Client: The target is a pierisin-like domain-containing protein from an unclassified Pseudoalteromonas, possibly just one domain of it: MQEQEQTVYRGDKRSPEVVFSDGFKARKPKDGSVTLQEFWDNNTPSRWISTTVDWFTARKFSIPKGNTYEIRTADELIPATTSKFNEAELTAKDIIKNTDIRYNLNLFSGYKFNPYYKNYDLQHEALERARLLARNKYRRLAWFVFVPTAMYFISQNFSQPTVLNDNDE

The starting binder is a nanobody: QVQLVESGGGLVQAGGSLRLSCAASGSTSSINLMGWYRQAPGKERELVAAIFIGDGTAYYADSVKGRFTISRDNAKNTVYLQMNSLKPEDTAVYYCAAFGRGPFPEYWGQGTQVTVSS

The predicted pose of the binder on its target:
């Protein structure tokens, strides 16, 4: 059995306080009466949960508070193949575990990282956060608001390896 | 490439109103969300309001709800920010922003100064 993680996104009305505790439960968990095709065509309340690989699509569902979540999961995600809402949709079954939810990005308040994420303290979360923030030239000052001292060193080392950038034409 | 041009800033007394405009030009087909940020001296740039171009659904920062209204005119590729009941705390440079396909605004205007006097 191999675990191959995928990164997907979900816009959702629920706050990070709820989502980091509960994950995303389907509207009718374990209810097998609604097929995938019915769900893809009509968004019928079911055991199915929509995600997408595409921020453009996920952002549309962040109403009303502007919340979008990054999910990294090895659980099966089923690609939508014939959906009227097929904007890079990948469908989860029953639940997206809270331990698979990496962060919330809120349109107004920025990032909130999930302390229950399975890899919270063991990986490049600080590097990835710094990388995301560094790509926004008008928000460079925000680096120091949310980055601990150790993260500051990582973001400096991460930001611009001169050799790689010079190879672009 | 998308270019954003703001207009409508200026000096106004507390309690007054201003309307900001942001005209978008260029390759706008990948833009589904546009908004207004503001930055006061010594503070971080903050989102004030945003609007989905397709259906007109809007978001507002709590500090401006009920006073500011964001709107769009898709025929002109323009978004507006109607600012009523202005307070000195609203004094800032206001920037138009457009979100591309990623999580952050990809395009920014040059900014327009709004100054609210007591």
């Amino acid at each position: 059995m191999q675990e191959q993680e995928q990164t997907v996104y979900r816009g959702d009305k629920r706050s990070p306080e709820v989502v980091f505790s509960d994950g995303f439960k389907a509207r009718k968990p374990k209810d097998g009466s609604v097929t995938l095709q019915e769900f893809w065509d009509n968004n019928t309340p079911s055991r199915w949960i929509s995600t997408t690989v595409d921020w453009f699509t996920a952002r549309k569902f962040s109403i009303p508070k502007g919340n979008t979540y990054e999910i990294r999961t090895a659980d099966e995600l089923i690609p939508a193949t014939t959906s009227k809402f097929n904007e890079a949709e990948l469908t989860a079954k029953d639940i997206i575990k809270n331990t698979d939810i990496r962060y919330n990005l809120n349109l107004f308040s920025g990032y909130k990282f999930n302390p229950y994420y399975k890899n919270y303290d063991l990986q490049h979360e600080a590097l990835e956060r710094a990388r995301l923030l560094a790509r926004n030239k008008y928000r460079r000052l925000a680096w120091f608001v949310f980055v601990p001292t150790a993260m500051y060193f990582i973001s400096q080392n991460f930001s611009q390896p001169t050799v790689l950038n010079d190879n672009d034409e | 490439q998308v270019q954003l041009v703001e207009s409508g800033g200026g000096l106004v007394q507390a309690g007054g109103s201003l309307r900001l405009s942001c005209a978008a030009s260029g390759s706008t087909s990948s833009i589904n969300l546009m908004g207004w940020y503001r930055q006061a001296p010594g503070k971080e740039r903050e989102l004030v309001a945003a609007i989905f171009i397709g259906d007109g659904t809007a978001y507002y920062a709590d500090s401006v709800k009920g006073r500011f209204t964001i709107s769009r005119d898709n025929a002109k590729n323009t978004v507006y920010l109607q600012m009523n009941s202005l307070k000195p705390e609203d004094t800032a440079v206001y920037y138009c922003a457009a979100f591309g396909r990623g999580p952050f605004p990809e395009y920014w205007g040059q900014g327009t100064q709004v100054t609210v006097s007591s």

Where do they meet?

Consultant: Around the target's helical W55, F56, R59 and K60, with D54, I63, L107 and F108 in nearby loops. All three of the binder's CDR loops take part, along with some framework. Numbering is sequential along each chain, without an antibody scheme. Every structure and change in binding here is computed, and none is measured.

Client: What happens with F52R and R101I together?

Consultant: This mutant is far less likely to bind, by the model. Originally, F52 in CDR2 rests against the target's R59 and K60, and R101 in CDR3 forms a salt bridge with its D54. No reliable pose remains. Adding positive charge near R59 and removing the bridge could both hurt.

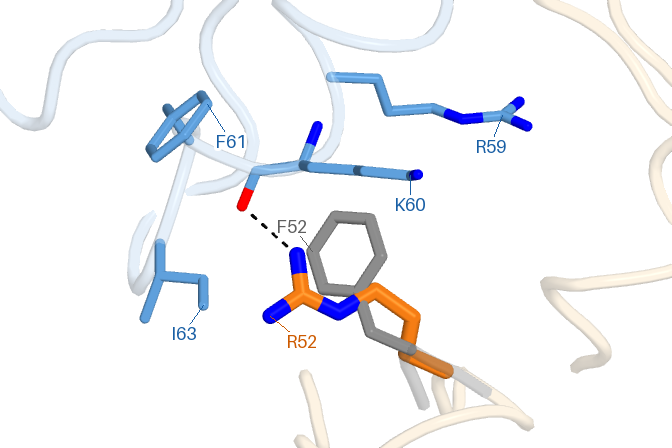
F52R near the target's R59, K60 and I63, with the old side chain gray, the new one orange and target residues blue. Here and below, any dashes link polar atoms that lie close in one sampled model; the text goes by what most predictions agree on, which may be fewer bonds.

Client: And R101F alone?

Consultant: Computed binding drops sharply, with no dependable pose. The arginine also lies against the target's F56. Phenylalanine could offer similar packing but cannot pair with D54, suggesting that the charge matters.

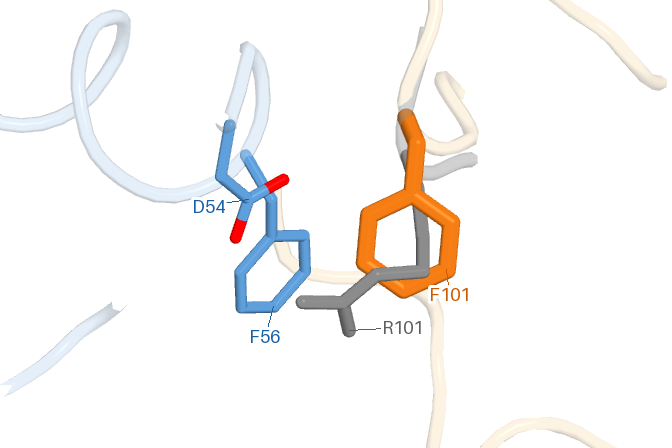
R101F laid onto the earlier pose, with the target's D54 and F56.

Client: What about P103W in CDR3?

Consultant: It is expected to reduce affinity greatly. The proline sits against the target's W55. Tryptophan keeps that contact and reaches the target's Y103, L105 and L164, but the binder shifts. Despite the extra contacts, the loop may need proline's compact, rigid ring.

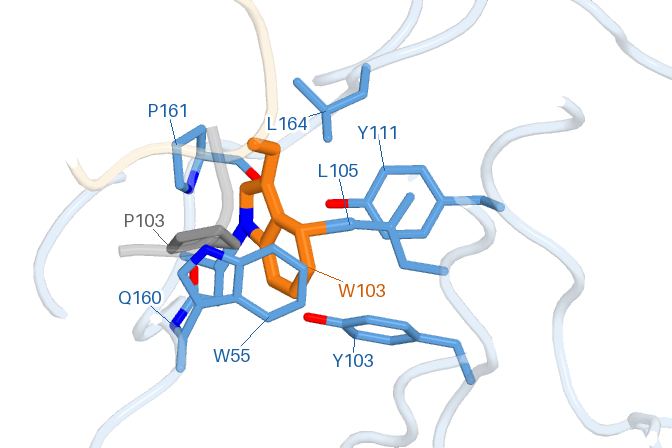
P103W among the target's W55, Y103, L105 and L164.

Client: How does F99D fare?

Consultant: Computed binding falls steeply. F99 in CDR3 lies against the target's R59 and L107, and with aspartate the model cannot place the binder confidently. An acid might seem to suit R59, but it probably replaces needed nonpolar surface with a charge that is costly to bury.

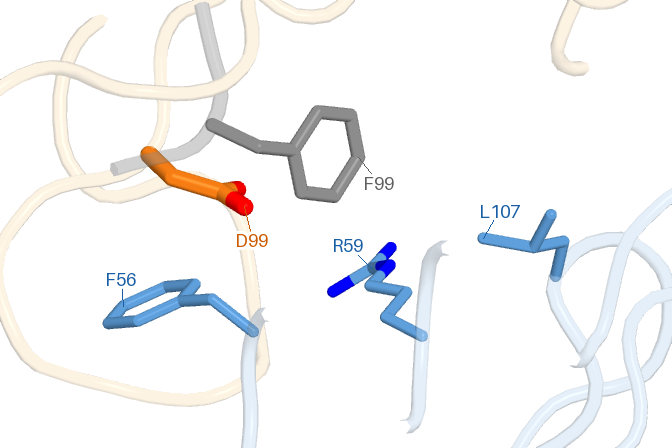
F99D beside the target's F56, R59 and L107.

Client: What does reversing a charge with R101E do?

Consultant: The model makes it much less likely to bind. The bridge to the target's D54 disappears, and glutamate only grazes its F56. The binder moves, and its F99 and G100 lose hold of the target's R59. Repulsion from D54 may compound the missing bridge.

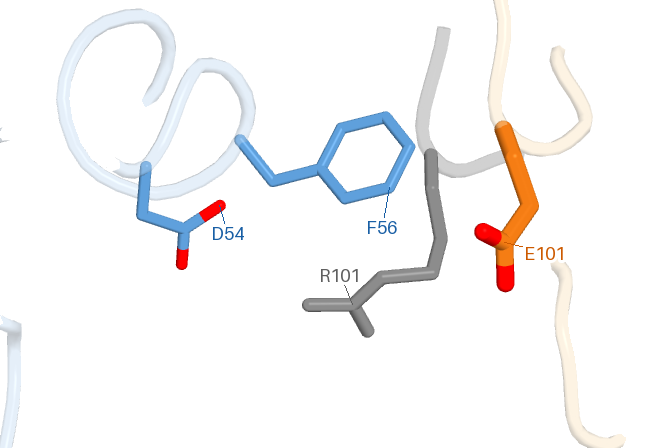
R101E with the target's D54 and F56.

Client: And F99L with R101L?

Consultant: A large loss of affinity is expected, and no credible pose emerges. The ring against the target's R59 and L107 goes, as does the bridge to its D54. Replacing R101 already does so much damage that F99L cannot be judged separately.

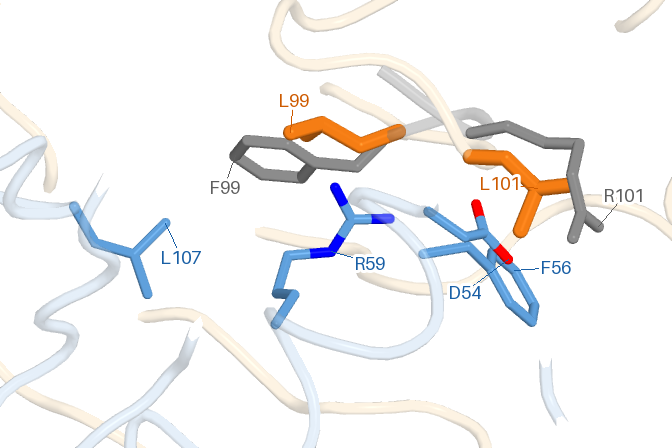
F99L and R101L laid onto the earlier pose, with the target's D54, F56, R59 and L107.

Client: What about G100I, also in CDR3?

Consultant: Computed binding probably goes down, though that is uncertain. The glycine's backbone hydrogen-bonds to the target's R59. Isoleucine loses that bond and merely brushes the target's F56 in a shifted pose. A branched side chain may restrict a bend that glycine allows.

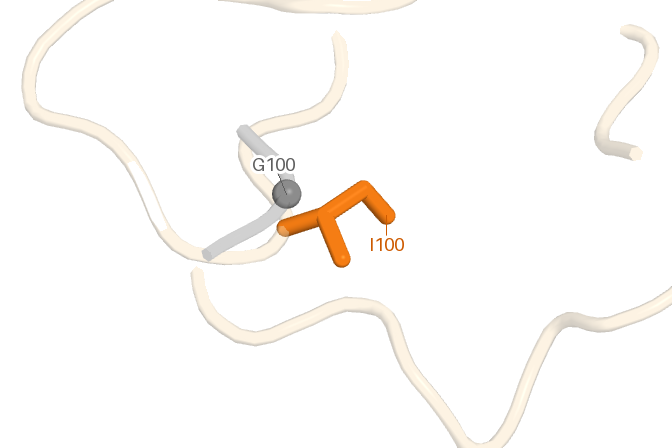
G100I, with the old binder laid onto the new pose and no target residue close enough to draw.

Client: Over in CDR1, what does N32Y do?

Consultant: Predicted affinity is essentially unchanged, so the start remains the best design so far. N32 rests on the target's F56 and hydrogen-bonds to that residue's backbone and to R59. Tyrosine keeps the packing and the R59 bond but loses the backbone bond. As the pose adjusts, gains and losses around R59 seem to cancel.

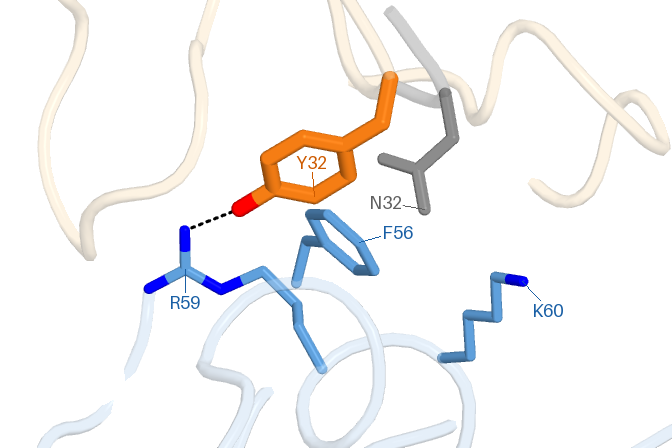
N32Y near the target's F56, R59 and K60.

Client: And N32W?

Consultant: That is expected to reduce affinity severely. Tryptophan leans on the target's F56 and R59 but makes neither of asparagine's hydrogen bonds. The binder moves, taking its L33 and F52 off R59. The larger ring, lacking tyrosine's hydroxyl, seems a poor fit.

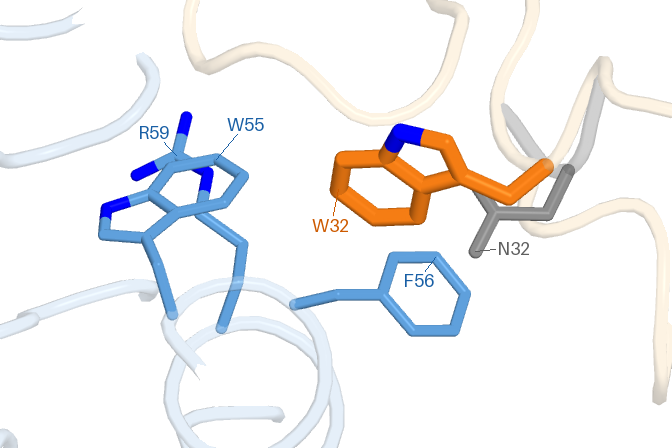
N32W with the target's W55, F56 and R59, the old binder laid onto the new pose.

Client: What about T57K in CDR2?

Consultant: Computed binding goes up, making this the best design so far. Lysine lies against the target's I63, as threonine does, and the binder's Y59 gains a hydrogen bond to the backbone of the target's R59. No salt bridge appears, so the benefit may come from lysine's long hydrocarbon stem or that neighboring adjustment.

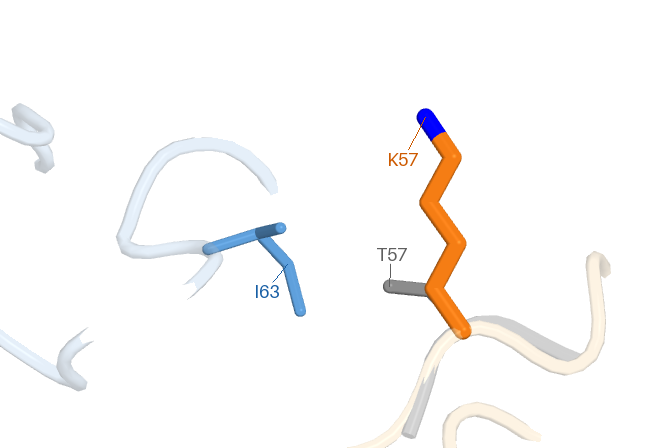
T57K beside the target's I63.

Client: With K57 kept, what does E106H do?

Consultant: It is about as likely to bind, by the model, and is not carried forward. This CDR3 glutamate has no lasting target contact. Histidine reaches the target's Y152 in a shifted pose, apparently to little benefit.

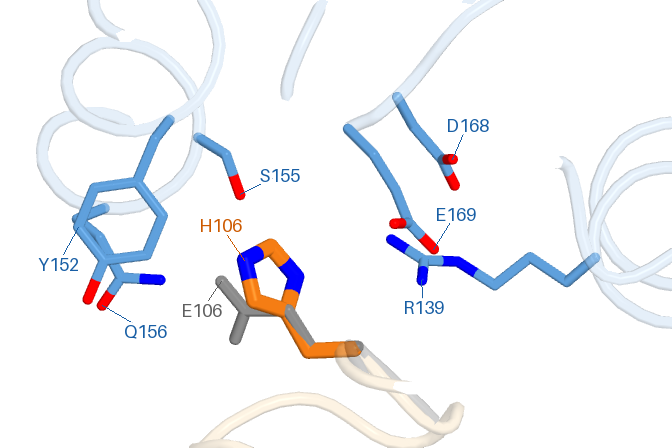
E106H near the target's R139, Y152 and E169, the old binder laid onto the new pose.

Client: And G102V in CDR3?

Consultant: Computed binding goes down a long way. This glycine also hydrogen-bonds to the target's R59 through its backbone. Valine loses the bond, the pose changes, and it scarcely meets the target's W55 and R59. The loop likely needs glycine's flexibility or small size here.

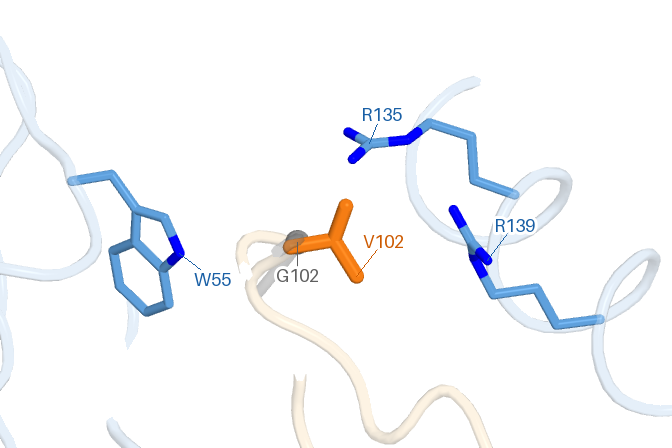
G102V with the target's W55, R135 and R139, the old binder laid onto the new pose.

Client: How about T28I with F52L?

Consultant: The pair is expected to enhance affinity, and both join K57 in the best design so far. Position 28 in CDR1 has no stable contact before or after. Leucine at 52 stays against the target's K60 and I63 but leaves R59 as the binder shifts. It may fit more comfortably, though neither mutation can be credited alone.

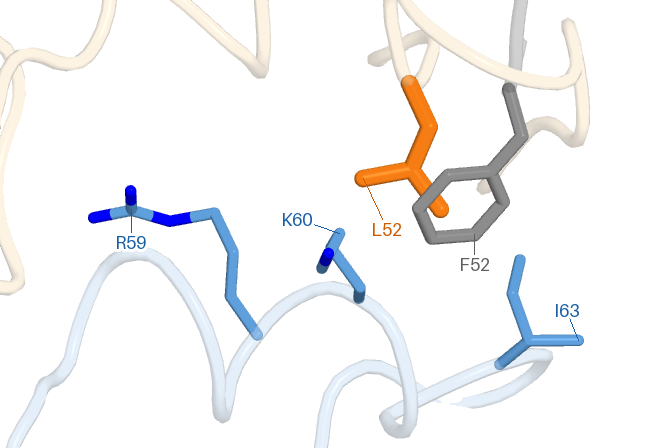
F52L with the target's R59, K60 and I63.

Client: What do P103M and E106L do?

Consultant: Together they lower computed binding. Methionine keeps proline's contacts with the target's W55 and L105, while leucine at 106 only skims its E169. The pose moves and the binder's F104 comes off L105. Losing proline's rigidity would fit the P103W result, but either mutation could be responsible.

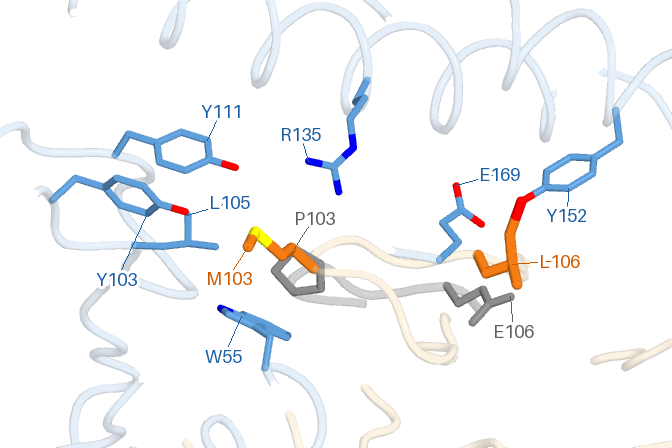
P103M and E106L near the target's W55, L105 and E169.

Client: What about Y59G in the binder's CDR2?

Consultant: This mutant is more likely to bind, by the model, and becomes the best design so far. The tyrosine hydrogen-bonds to the target's S62 and R59 backbone and covers I63, P64, L107 and F108. Glycine gives up nearly all of that. However, the binder resettles, bringing its L33 onto the target's I63 and its framework R45 onto F144. The ring may obstruct a better overall fit.

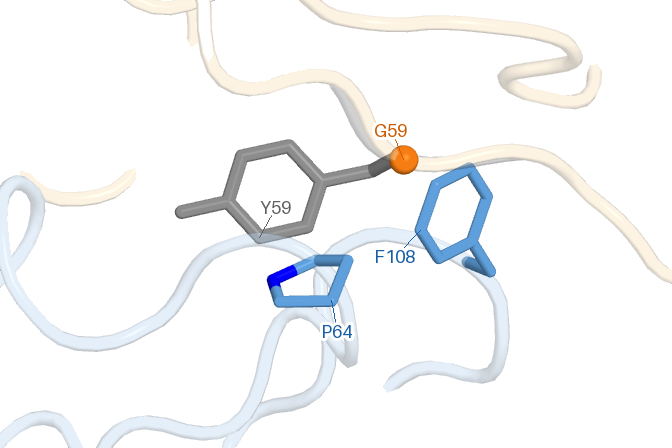
Y59G near the target's P64 and F108, the old binder laid onto the new pose.

Client: On that design, what does N32D do?

Consultant: It is expected to reduce affinity. Aspartate forms a salt bridge with the target's R59 but loses the hydrogen bond to the F56 backbone. The binder shifts, and its framework E44, R45 and A61 lose contacts with the target's R140, F144 and F108, respectively. Those losses seem to outweigh the new bridge.

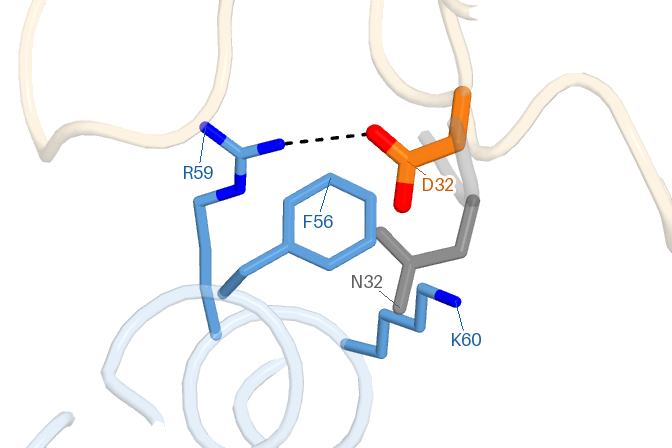
N32D with the target's F56, R59 and K60.

Client: And N32D combined with G102P?

Consultant: Computed binding collapses, leaving no trustworthy pose. Both original residues hydrogen-bond to the target's R59. N32D alone costs less, which suggests that proline adds damage, plausibly by stiffening the loop where glycine's backbone meets R59.

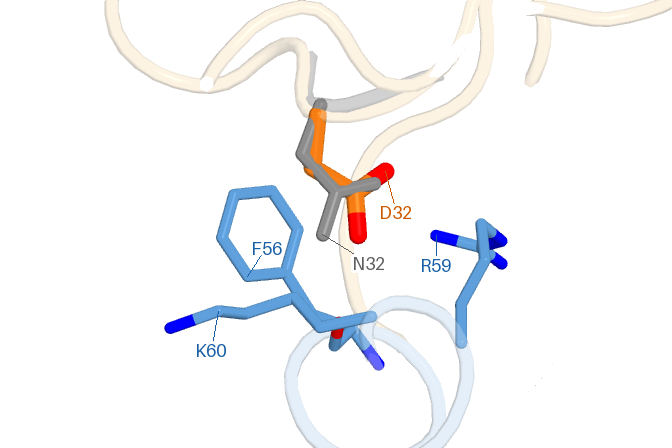
N32D laid onto the earlier pose, with the target's F56, R59 and K60.

Client: What about L52F with R101P?

Consultant: By the model, it is far less likely to bind. Phenylalanine regains contact with the target's R59, but proline forfeits the D54 bridge and hardly reaches F56. The pose shifts, also breaking the binder's E44 bridge to the target's R140. Earlier results make R101P the likelier cause, though it is not isolated.

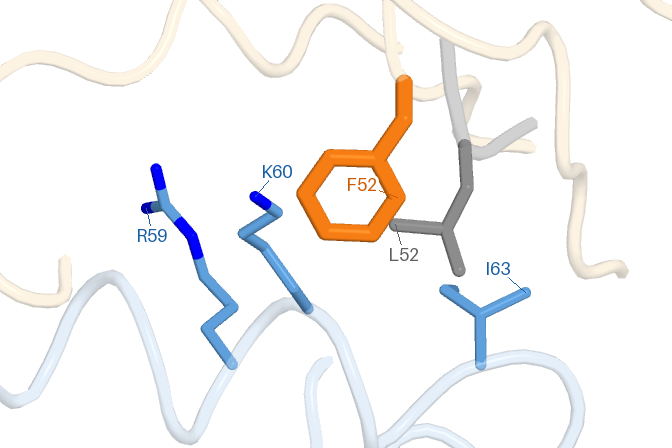
L52F beside the target's R59, K60 and I63.

Client: Which design is best overall?

Consultant: The one carrying T28I, F52L, T57K and Y59G. Its modelled interface is confident, and it is predicted to bind far better than the start: QVQLVESGGGLVQAGGSLRLSCAASGSISSINLMGWYRQAPGKERELVAAILIGDGKAGYADSVKGRFTISRDNAKNTVYLQMNSLKPEDTAVYYCAAFGRGPFPEYWGQGTQVTVSS

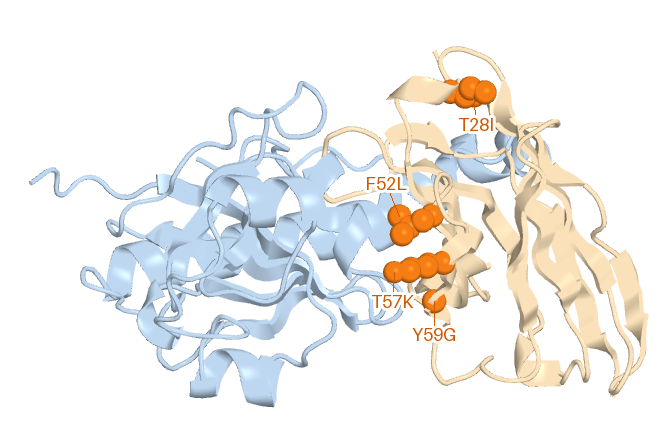
The final complex, with the target pale blue, the binder pale orange and the side chains that differ from the start as orange spheres.

Client: So what does this target want from a binder?

Consultant: The predictions favor preserving the grip around the target's R59 and D54. On the binder, that means arginine at 101 for the salt bridge, phenylalanine at 99 for packing, and glycine at 102 and probably 100 for backbone hydrogen bonds. Position 103 favors proline against the target's W55, and 32 a neutral hydrogen-bonding residue, asparagine or tyrosine.

In CDR2, they favor lysine at 57 against the target's I63, glycine at 59, and leucine at 52, which appears only alongside I28. The framework then extends the interface across the target's F108, R140, W143 and F144.

They argue against acids at 32, 99 or 101, tryptophan at 32 or 103, and bulk in place of the CDR3 glycines. Here a new contact is no guarantee of better predicted binding, especially if it disturbs the rest of the fit.